The starting design was a 72-residue minibinder that rested its first and fourth helices against a mostly helical patch of its target, the DUF3718 domain-containing protein from Ferrimonas aestuarii. All structures and binding effects described here were computed, not measured.

Target sequence: MECDVMKSIVPCLALLASAPLAQAANFFISDSTHESKICLAAASGTPIQFDRAIRHSPMNFRTVAKHLQCNQTPVADFAKQFSQYPDIVVRLEPYQTGASAAASDASEILITASLR

Starting binder: QISERLRRFLRDFAHDAGPDPARAESLFEEAVEIVRRNGRGERARARLARLFSKVMPPEDRDIIRDMLRRYL

Computed backbone of the complex, before any changes:
Amino acid sequence: MECDVMKSIVPCLALLASAPLAQAANFFISDSTHESKICLAAASGTPIQFDRAIRHSPMNFRTVAKHLQCNQTPVADFAKQFSQYPDIVVRLEPYQTGASAAASDASEILITASLR
Amino acid sequence: QISERLRRFLRDFAHDAGPDPARAESLFEEAVEIVRRNGRGERARARLARLFSKVMPPEDRDIIRDMLRRYL
Repeated sequence: MECDVMKSIVPCLALLASAPLAQAANFFISDSTHESKICLAAASGTPIQFDRAIRHSPMNFRTVAKHLQCNQTPVADFAKQFSQYPDIVVRLEPYQTGASAAASDASEILITASLR
Repeated sequence: QISERLRRFLRDFAHDAGPDPARAESLFEEAVEIVRRNGRGERARARLARLFSKVMPPEDRDIIRDMLRRYL
């Protein structure tokens, strides 16, 4: 009579083992330069915030995509590592070098931007 | 039908433009209705541009136009 109740308990307990913080890192910029703000938006911003950061800078998209580095990583590879927005990554993808570091274990990430 | 990509864009845009979370959700609902009634294309873009221009700074009008063209 009560067979279905016992089966449902096991699945509910398995959900308690889910990964707690698989996604959110907190990003901090080392300064308030346009380069640092663009790096921040590439990692943690929306597509609108990313576009706004570039447009509010003296740089154009091509200069950013080709020459901006975030933590010594090209911005395209930095965005691929951290961005939750495929549209940002796809837009930068042609400039990607494939040399991204797999350092997403940190919960707090300081951003140091350089234009090269 | 409105894809999840377009829905996410409209929500993010409304929250970037809106003065507070509750009013941003109202703005998002209005944006979704514009797309539902007008489909995708120039008519919806024009109506959405007018909607978002009411709450965004004038210097952001080019961003509004370009992002709407990219997503609609």

In binder helix 1, F9 and F13 leaned on the target's I48. Around them, R5 formed a salt bridge with target D87, R8 reached target Q84 and Y85, D12 met target T46 and Y85, and D16 hydrogen-bonded to target T46 and Q49.

In helix 4, M67 covered the target's P47, I48 and D51, while I63 lay against target R52 and R55. Those arginines paired with the binder's D60 and D66, respectively. Near the end of the helix, R70 sat beside target R91, and Y71 hydrogen-bonded to target D87. Each round introduced one binder mutation into the running best.

## Round 1: E59Q

E59Q ranked higher than the starting design and became the running best. Neither side chain at this helix 4 position touched the target consistently. Elsewhere, binder D16 gave up its hydrogen bond to target T46 and gained a salt bridge with target R52. That exchange may have helped, although any link to the mutation was indirect.

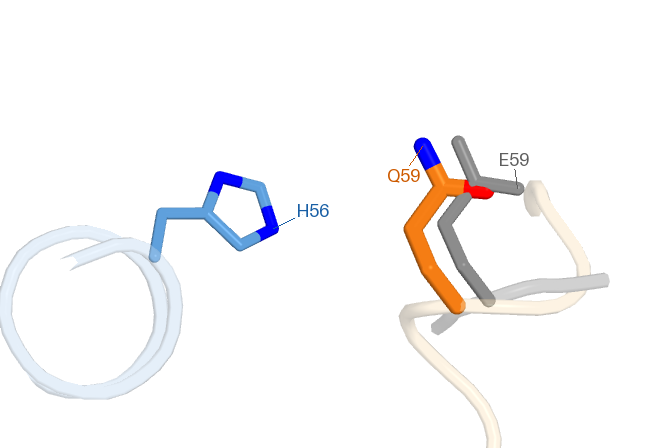
E59Q is shown with target H56, with the old side chain in gray, the new one in orange and the target residue in blue. Throughout, dashed lines are the polar contacts of just the one model drawn; the text counts only contacts that most of the models share.

## Round 2: D12E

D12E ranked far worse than the running best and was discarded. The aspartate had nestled against the target's T46 and Y85 and hydrogen-bonded to the tyrosine. With glutamate, the binder could not be placed reliably. Since the charge was unchanged, the extra methylene probably spoiled a close fit.

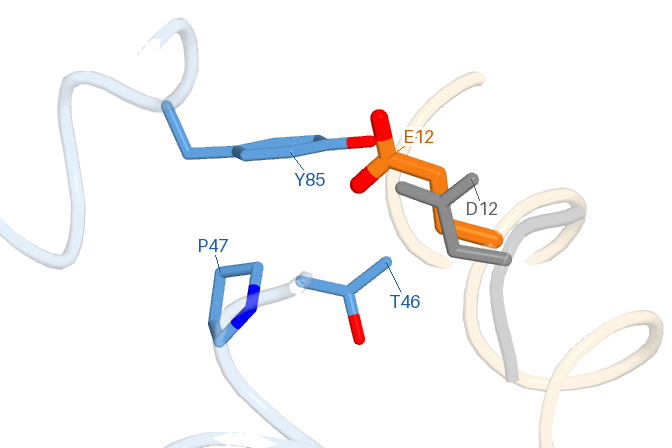
D12E is shown with target T46, P47 and Y85.

## Round 3: M67Y

M67Y was expected to reduce affinity sharply, so methionine stayed. It had spanned the target's P47, I48 and D51, whereas the tyrosine variant had no dependable binding geometry. A broad, rigid ring may have been unable to follow a surface that suited a slender, flexible chain.

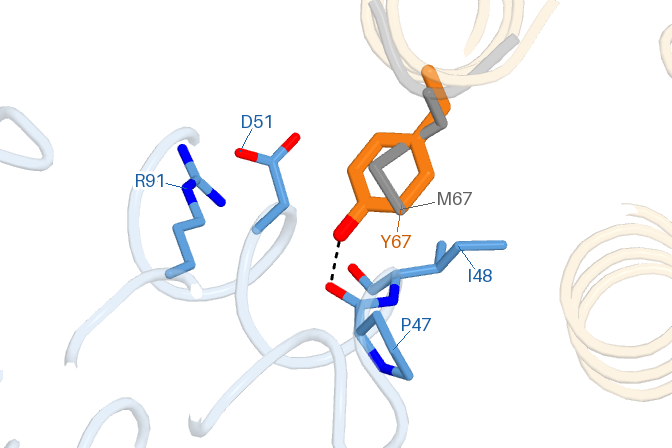
M67Y appears alongside target P47, I48, D51 and R91.

## Round 4: F13L

With F13L, the design ranked far higher, and the mutation joined E59Q in the running best. Leucine touched the target's I48 just as phenylalanine had, while binder R70 stopped resting against target R91. These contacts did not explain so large a gain, though the smaller aliphatic side chain may have fitted the isoleucine more comfortably.

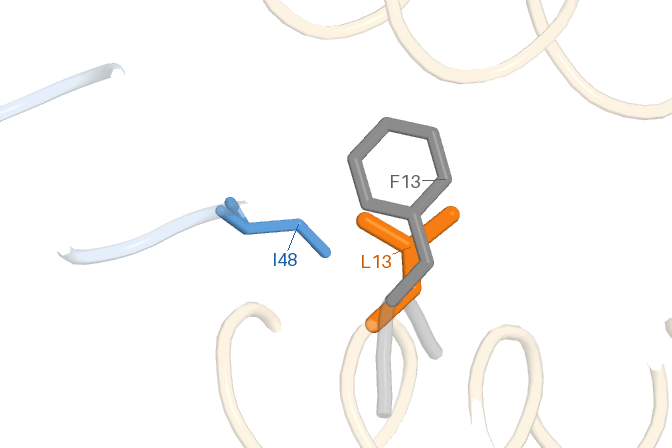
F13L is drawn with the target's I48.

## Round 5: R70E

R70E left the ranking about the same and was not kept. The arginine had been close to another positive charge, target R91, and glutamate made no lasting contact with the target. Reversing the charge removed a possible repulsion but produced no stable salt bridge in its place.

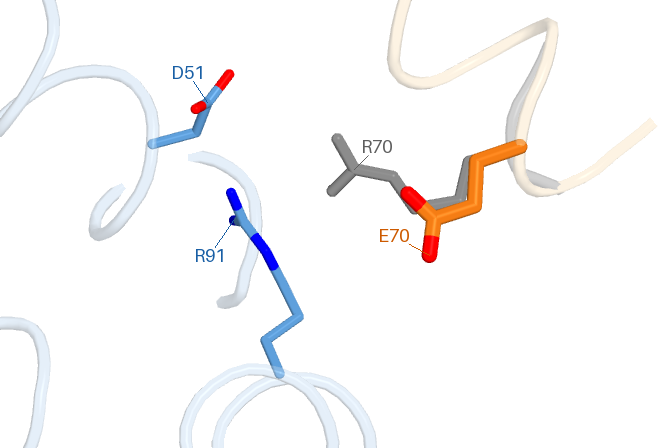
R70E is shown with target D51 and R91.

## Round 6: F9T

F9T ranked much lower and was dropped. Phenylalanine had pressed against the target's I48, and with threonine the binder's placement became uncertain. Threonine is small and partly polar, so it probably supplied too little hydrophobic surface to cover the isoleucine.

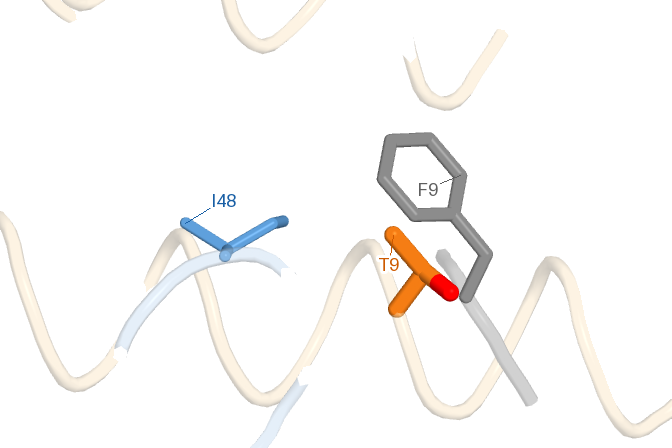
F9T appears with target I48.

## Round 7: R70M

R70M was expected to leave affinity roughly unchanged, and arginine was retained. Methionine lay against target R91, replacing a meeting of like charges with a neutral contact. The lack of benefit suggested that the apparent repulsion had cost little.

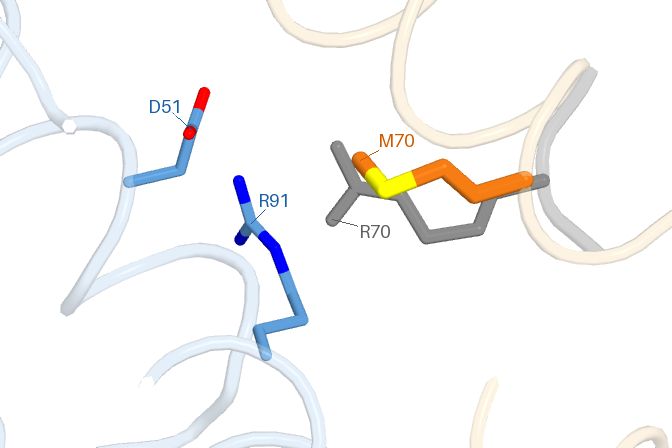
R70M is drawn alongside target D51 and R91.

## Round 8: R8K

The R8K variant ranked far worse and was set aside. Arginine had hydrogen-bonded to the backbone of target Q84 while lying against target Y85, but lysine yielded no convincing complex. Positive charge alone was apparently insufficient, perhaps because lysine lacks arginine's reach and flat guanidinium group.

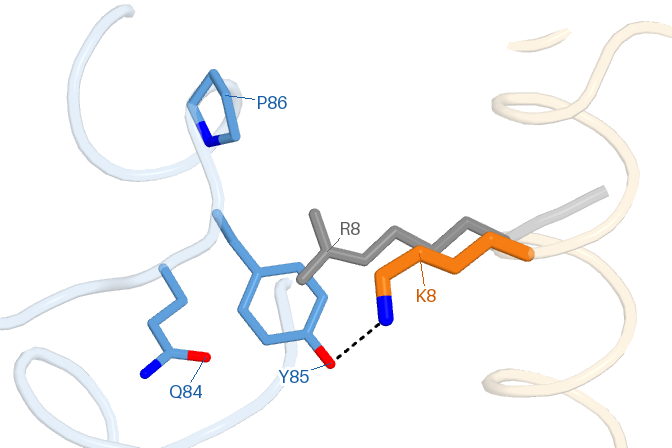
R8K is shown with target Q84, Y85 and P86.

## Round 9: L13K

L13K was expected to reduce affinity greatly, and leucine remained. Leucine had given the target's I48 a nonpolar partner, whereas the lysine variant had no well-defined position on the target. Burying a charge beside a hydrophobic side chain means shedding water with little compensation, a likely cause of the decline.

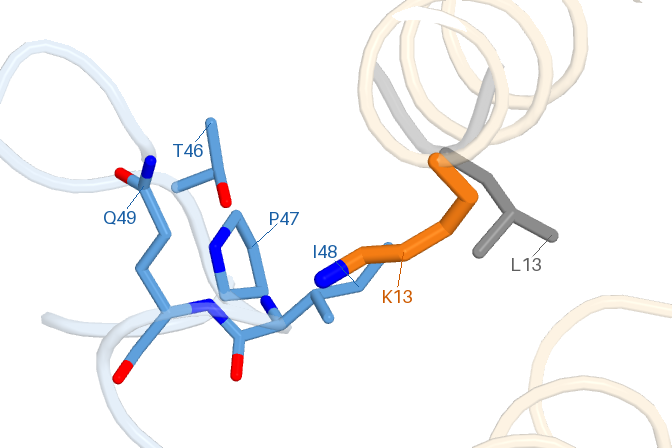
The L13K variant is laid onto the earlier design's pose, with target T46, P47, I48 and Q49.

## Round 10: M67L

M67L ranked far lower and was not carried forward. In the running best, methionine touched the target's P47 and I48, and with leucine the predicted arrangement was unreliable. Together with the tyrosine result, this suggested that the site favored an unbranched, flexible chain over hydrophobic bulk in general.

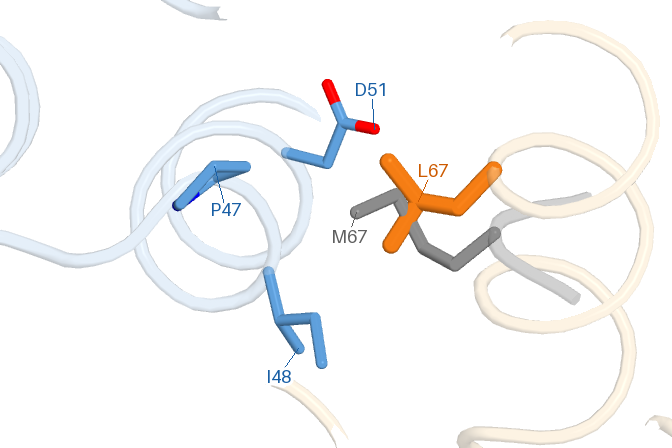
M67L appears with target P47, I48 and D51.

## Round 11: D60R

D60R ranked much worse, leaving the running best unchanged. Aspartate had formed a salt bridge with the target's R52, and the arginine variant could not be positioned with any certainty. The mutation removed the negative partner in that pair and may have added repulsion too.

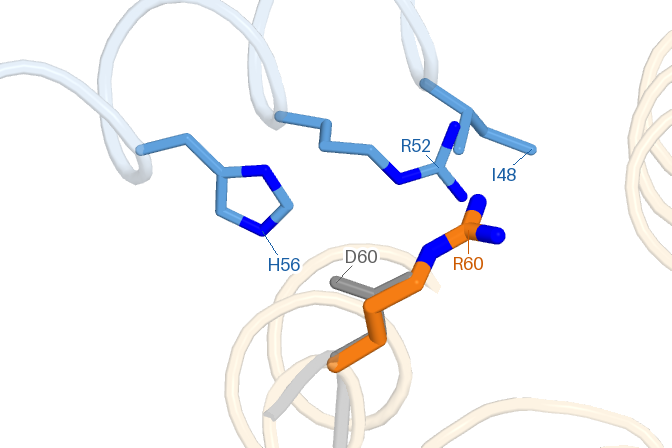
The D60R variant is overlaid on the earlier design's pose, with target I48, R52 and H56.

## Round 12: D60L

D60L was expected to reduce affinity steeply and was rejected. Leucine could not replace the aspartate's salt bridge to target R52, and no trustworthy complex emerged. Because leucine is neutral, added repulsion could not be the whole explanation for this position's sensitivity.

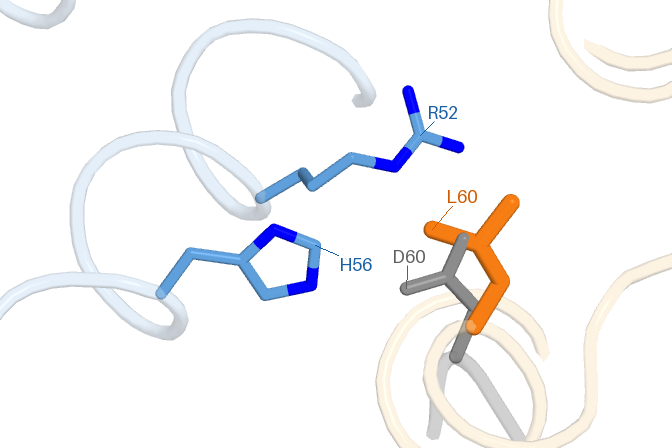
The D60L variant is placed on the earlier design's pose, with target R52 and H56.

## Round 13: D60N

With D60N, the design ranked far lower, so aspartate stayed. The binding geometry was again unresolved, even though asparagine is close to aspartate in size and can form hydrogen bonds. All three replacements had removed the negative charge facing target R52, pointing to the salt bridge as the important feature.

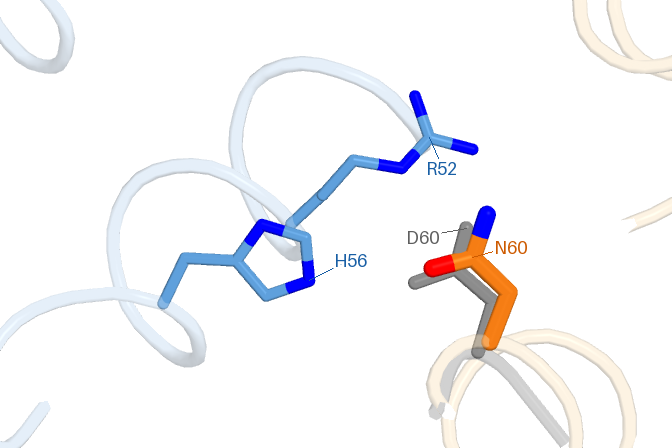
The D60N variant is superimposed on the earlier design's pose, with target R52 and H56.

## Round 14: D12E

D12E, now tested in the design carrying F13L, ranked far worse and was again discarded. This time the contacts could be read: glutamate still touched target Y85 but lost the hydrogen bond to it and the contact with target T46. Binder R8 also lost its hold on target Q84 and Y85. The longer side chain thus seemed to disturb its neighbor one helical turn away.

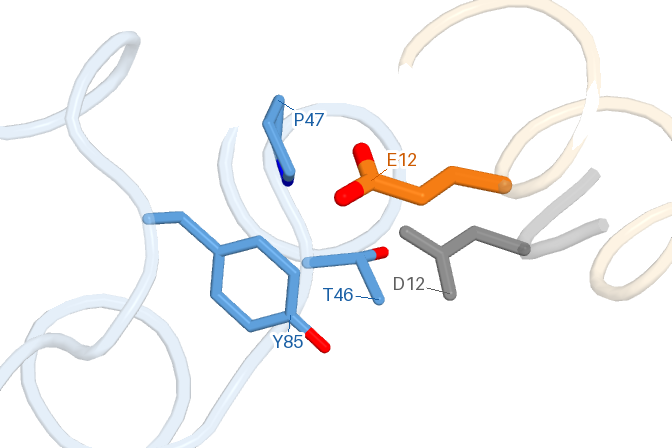
D12E is drawn with the target's T46, P47 and Y85.

## Round 15: R70L

R70L ranked about level with the running best and was not adopted. Like methionine, leucine rested against target R91, where arginine had placed a like charge. Positive, negative and nonpolar residues had now fared similarly, suggesting that this position contributed little.

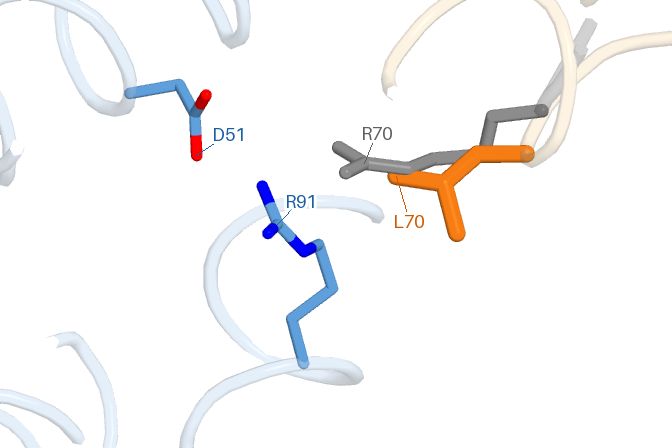
R70L appears with target D51 and R91.

## Round 16: R8F

R8F was expected to reduce affinity by a wide margin, and arginine was kept. An aromatic ring might in principle stack on target Y85, but it cannot donate arginine's hydrogen bond to the backbone of target Q84, and the variant gave no credible bound arrangement. As with lysine, imitating only part of arginine's chemistry appeared inadequate.

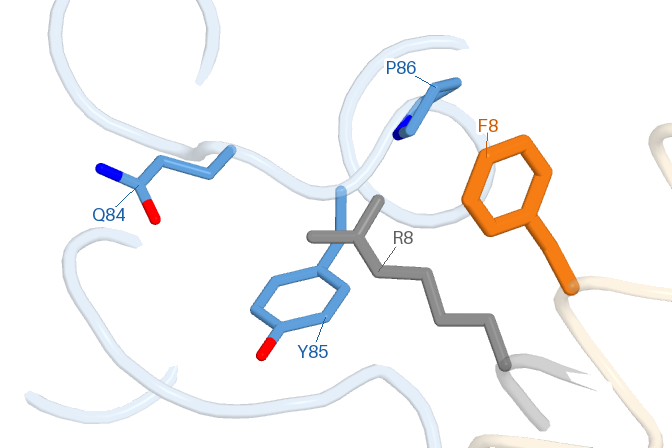
R8F is shown alongside target Q84, Y85 and P86.

## Round 17: G18L

G18L was expected to enhance affinity and entered the running best. Neither glycine nor leucine at this loop position made a persistent target contact, so the interface offered no explanation. Leucine may have restricted the loop's flexibility or improved packing within the binder.

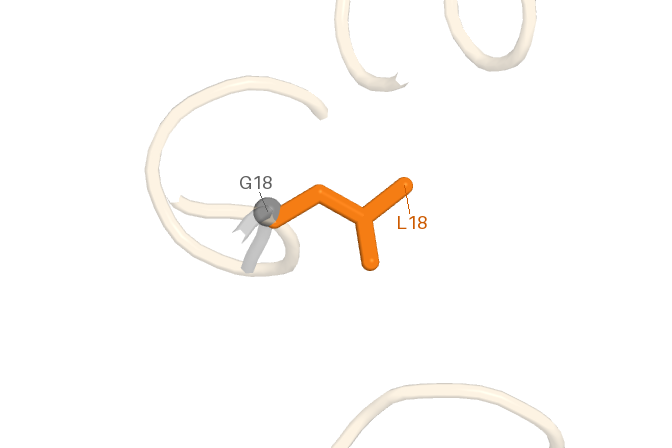
G18L is shown with no target residue near enough to be drawn.

## The resulting design

The overall best combined F13L, G18L and E59Q. It ranked far higher than the starting design, and its interface was predicted with confidence. Most of the original contacts remained, although binder D16 now paired with target R52 instead of T46 and Q49, and binder R70 formed a salt bridge with target D51.

Final binder: QISERLRRFLRDLAHDALPDPARAESLFEEAVEIVRRNGRGERARARLARLFSKVMPPQDRDIIRDMLRRYL

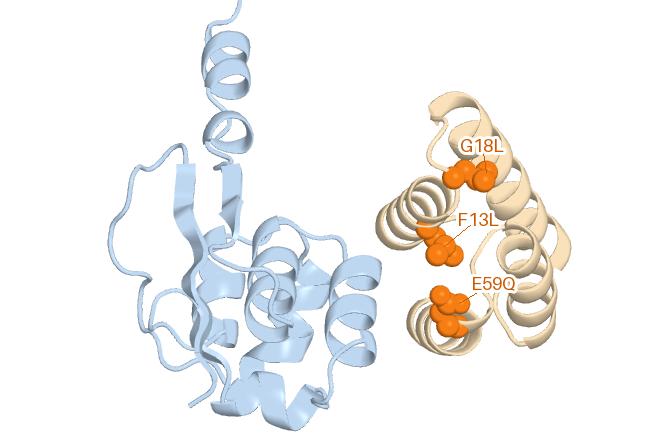
The final complex shows the target in pale blue, the binder in pale orange and the side chains changed by F13L, G18L and E59Q as orange spheres.

## What the predictions favored

The predictions favored a closely fitted hydrophobic cluster around target I48, with phenylalanine at binder position 9, leucine at 13 and flexible methionine at 67. Specific polar side chains flanked it: arginine at 8 for target Q84 and Y85, a short aspartate at 12 for target T46 and Y85, and a negative charge at 60 for target R52. Binder R5, D16, I63, D66 and Y71 also made contacts, but were never varied.

Position 70 tolerated varied chemistry, and the gains at 18 and 59 showed that residues without steady target contacts could still matter. The changes to avoid were a small polar residue at 9, a lysine at 13, a ring or branch at 67, and loss of the charge at 60. Even the conservative mutations R8K and D12E were strongly disfavored, suggesting that this target called for the right length and shape as well as the right charge.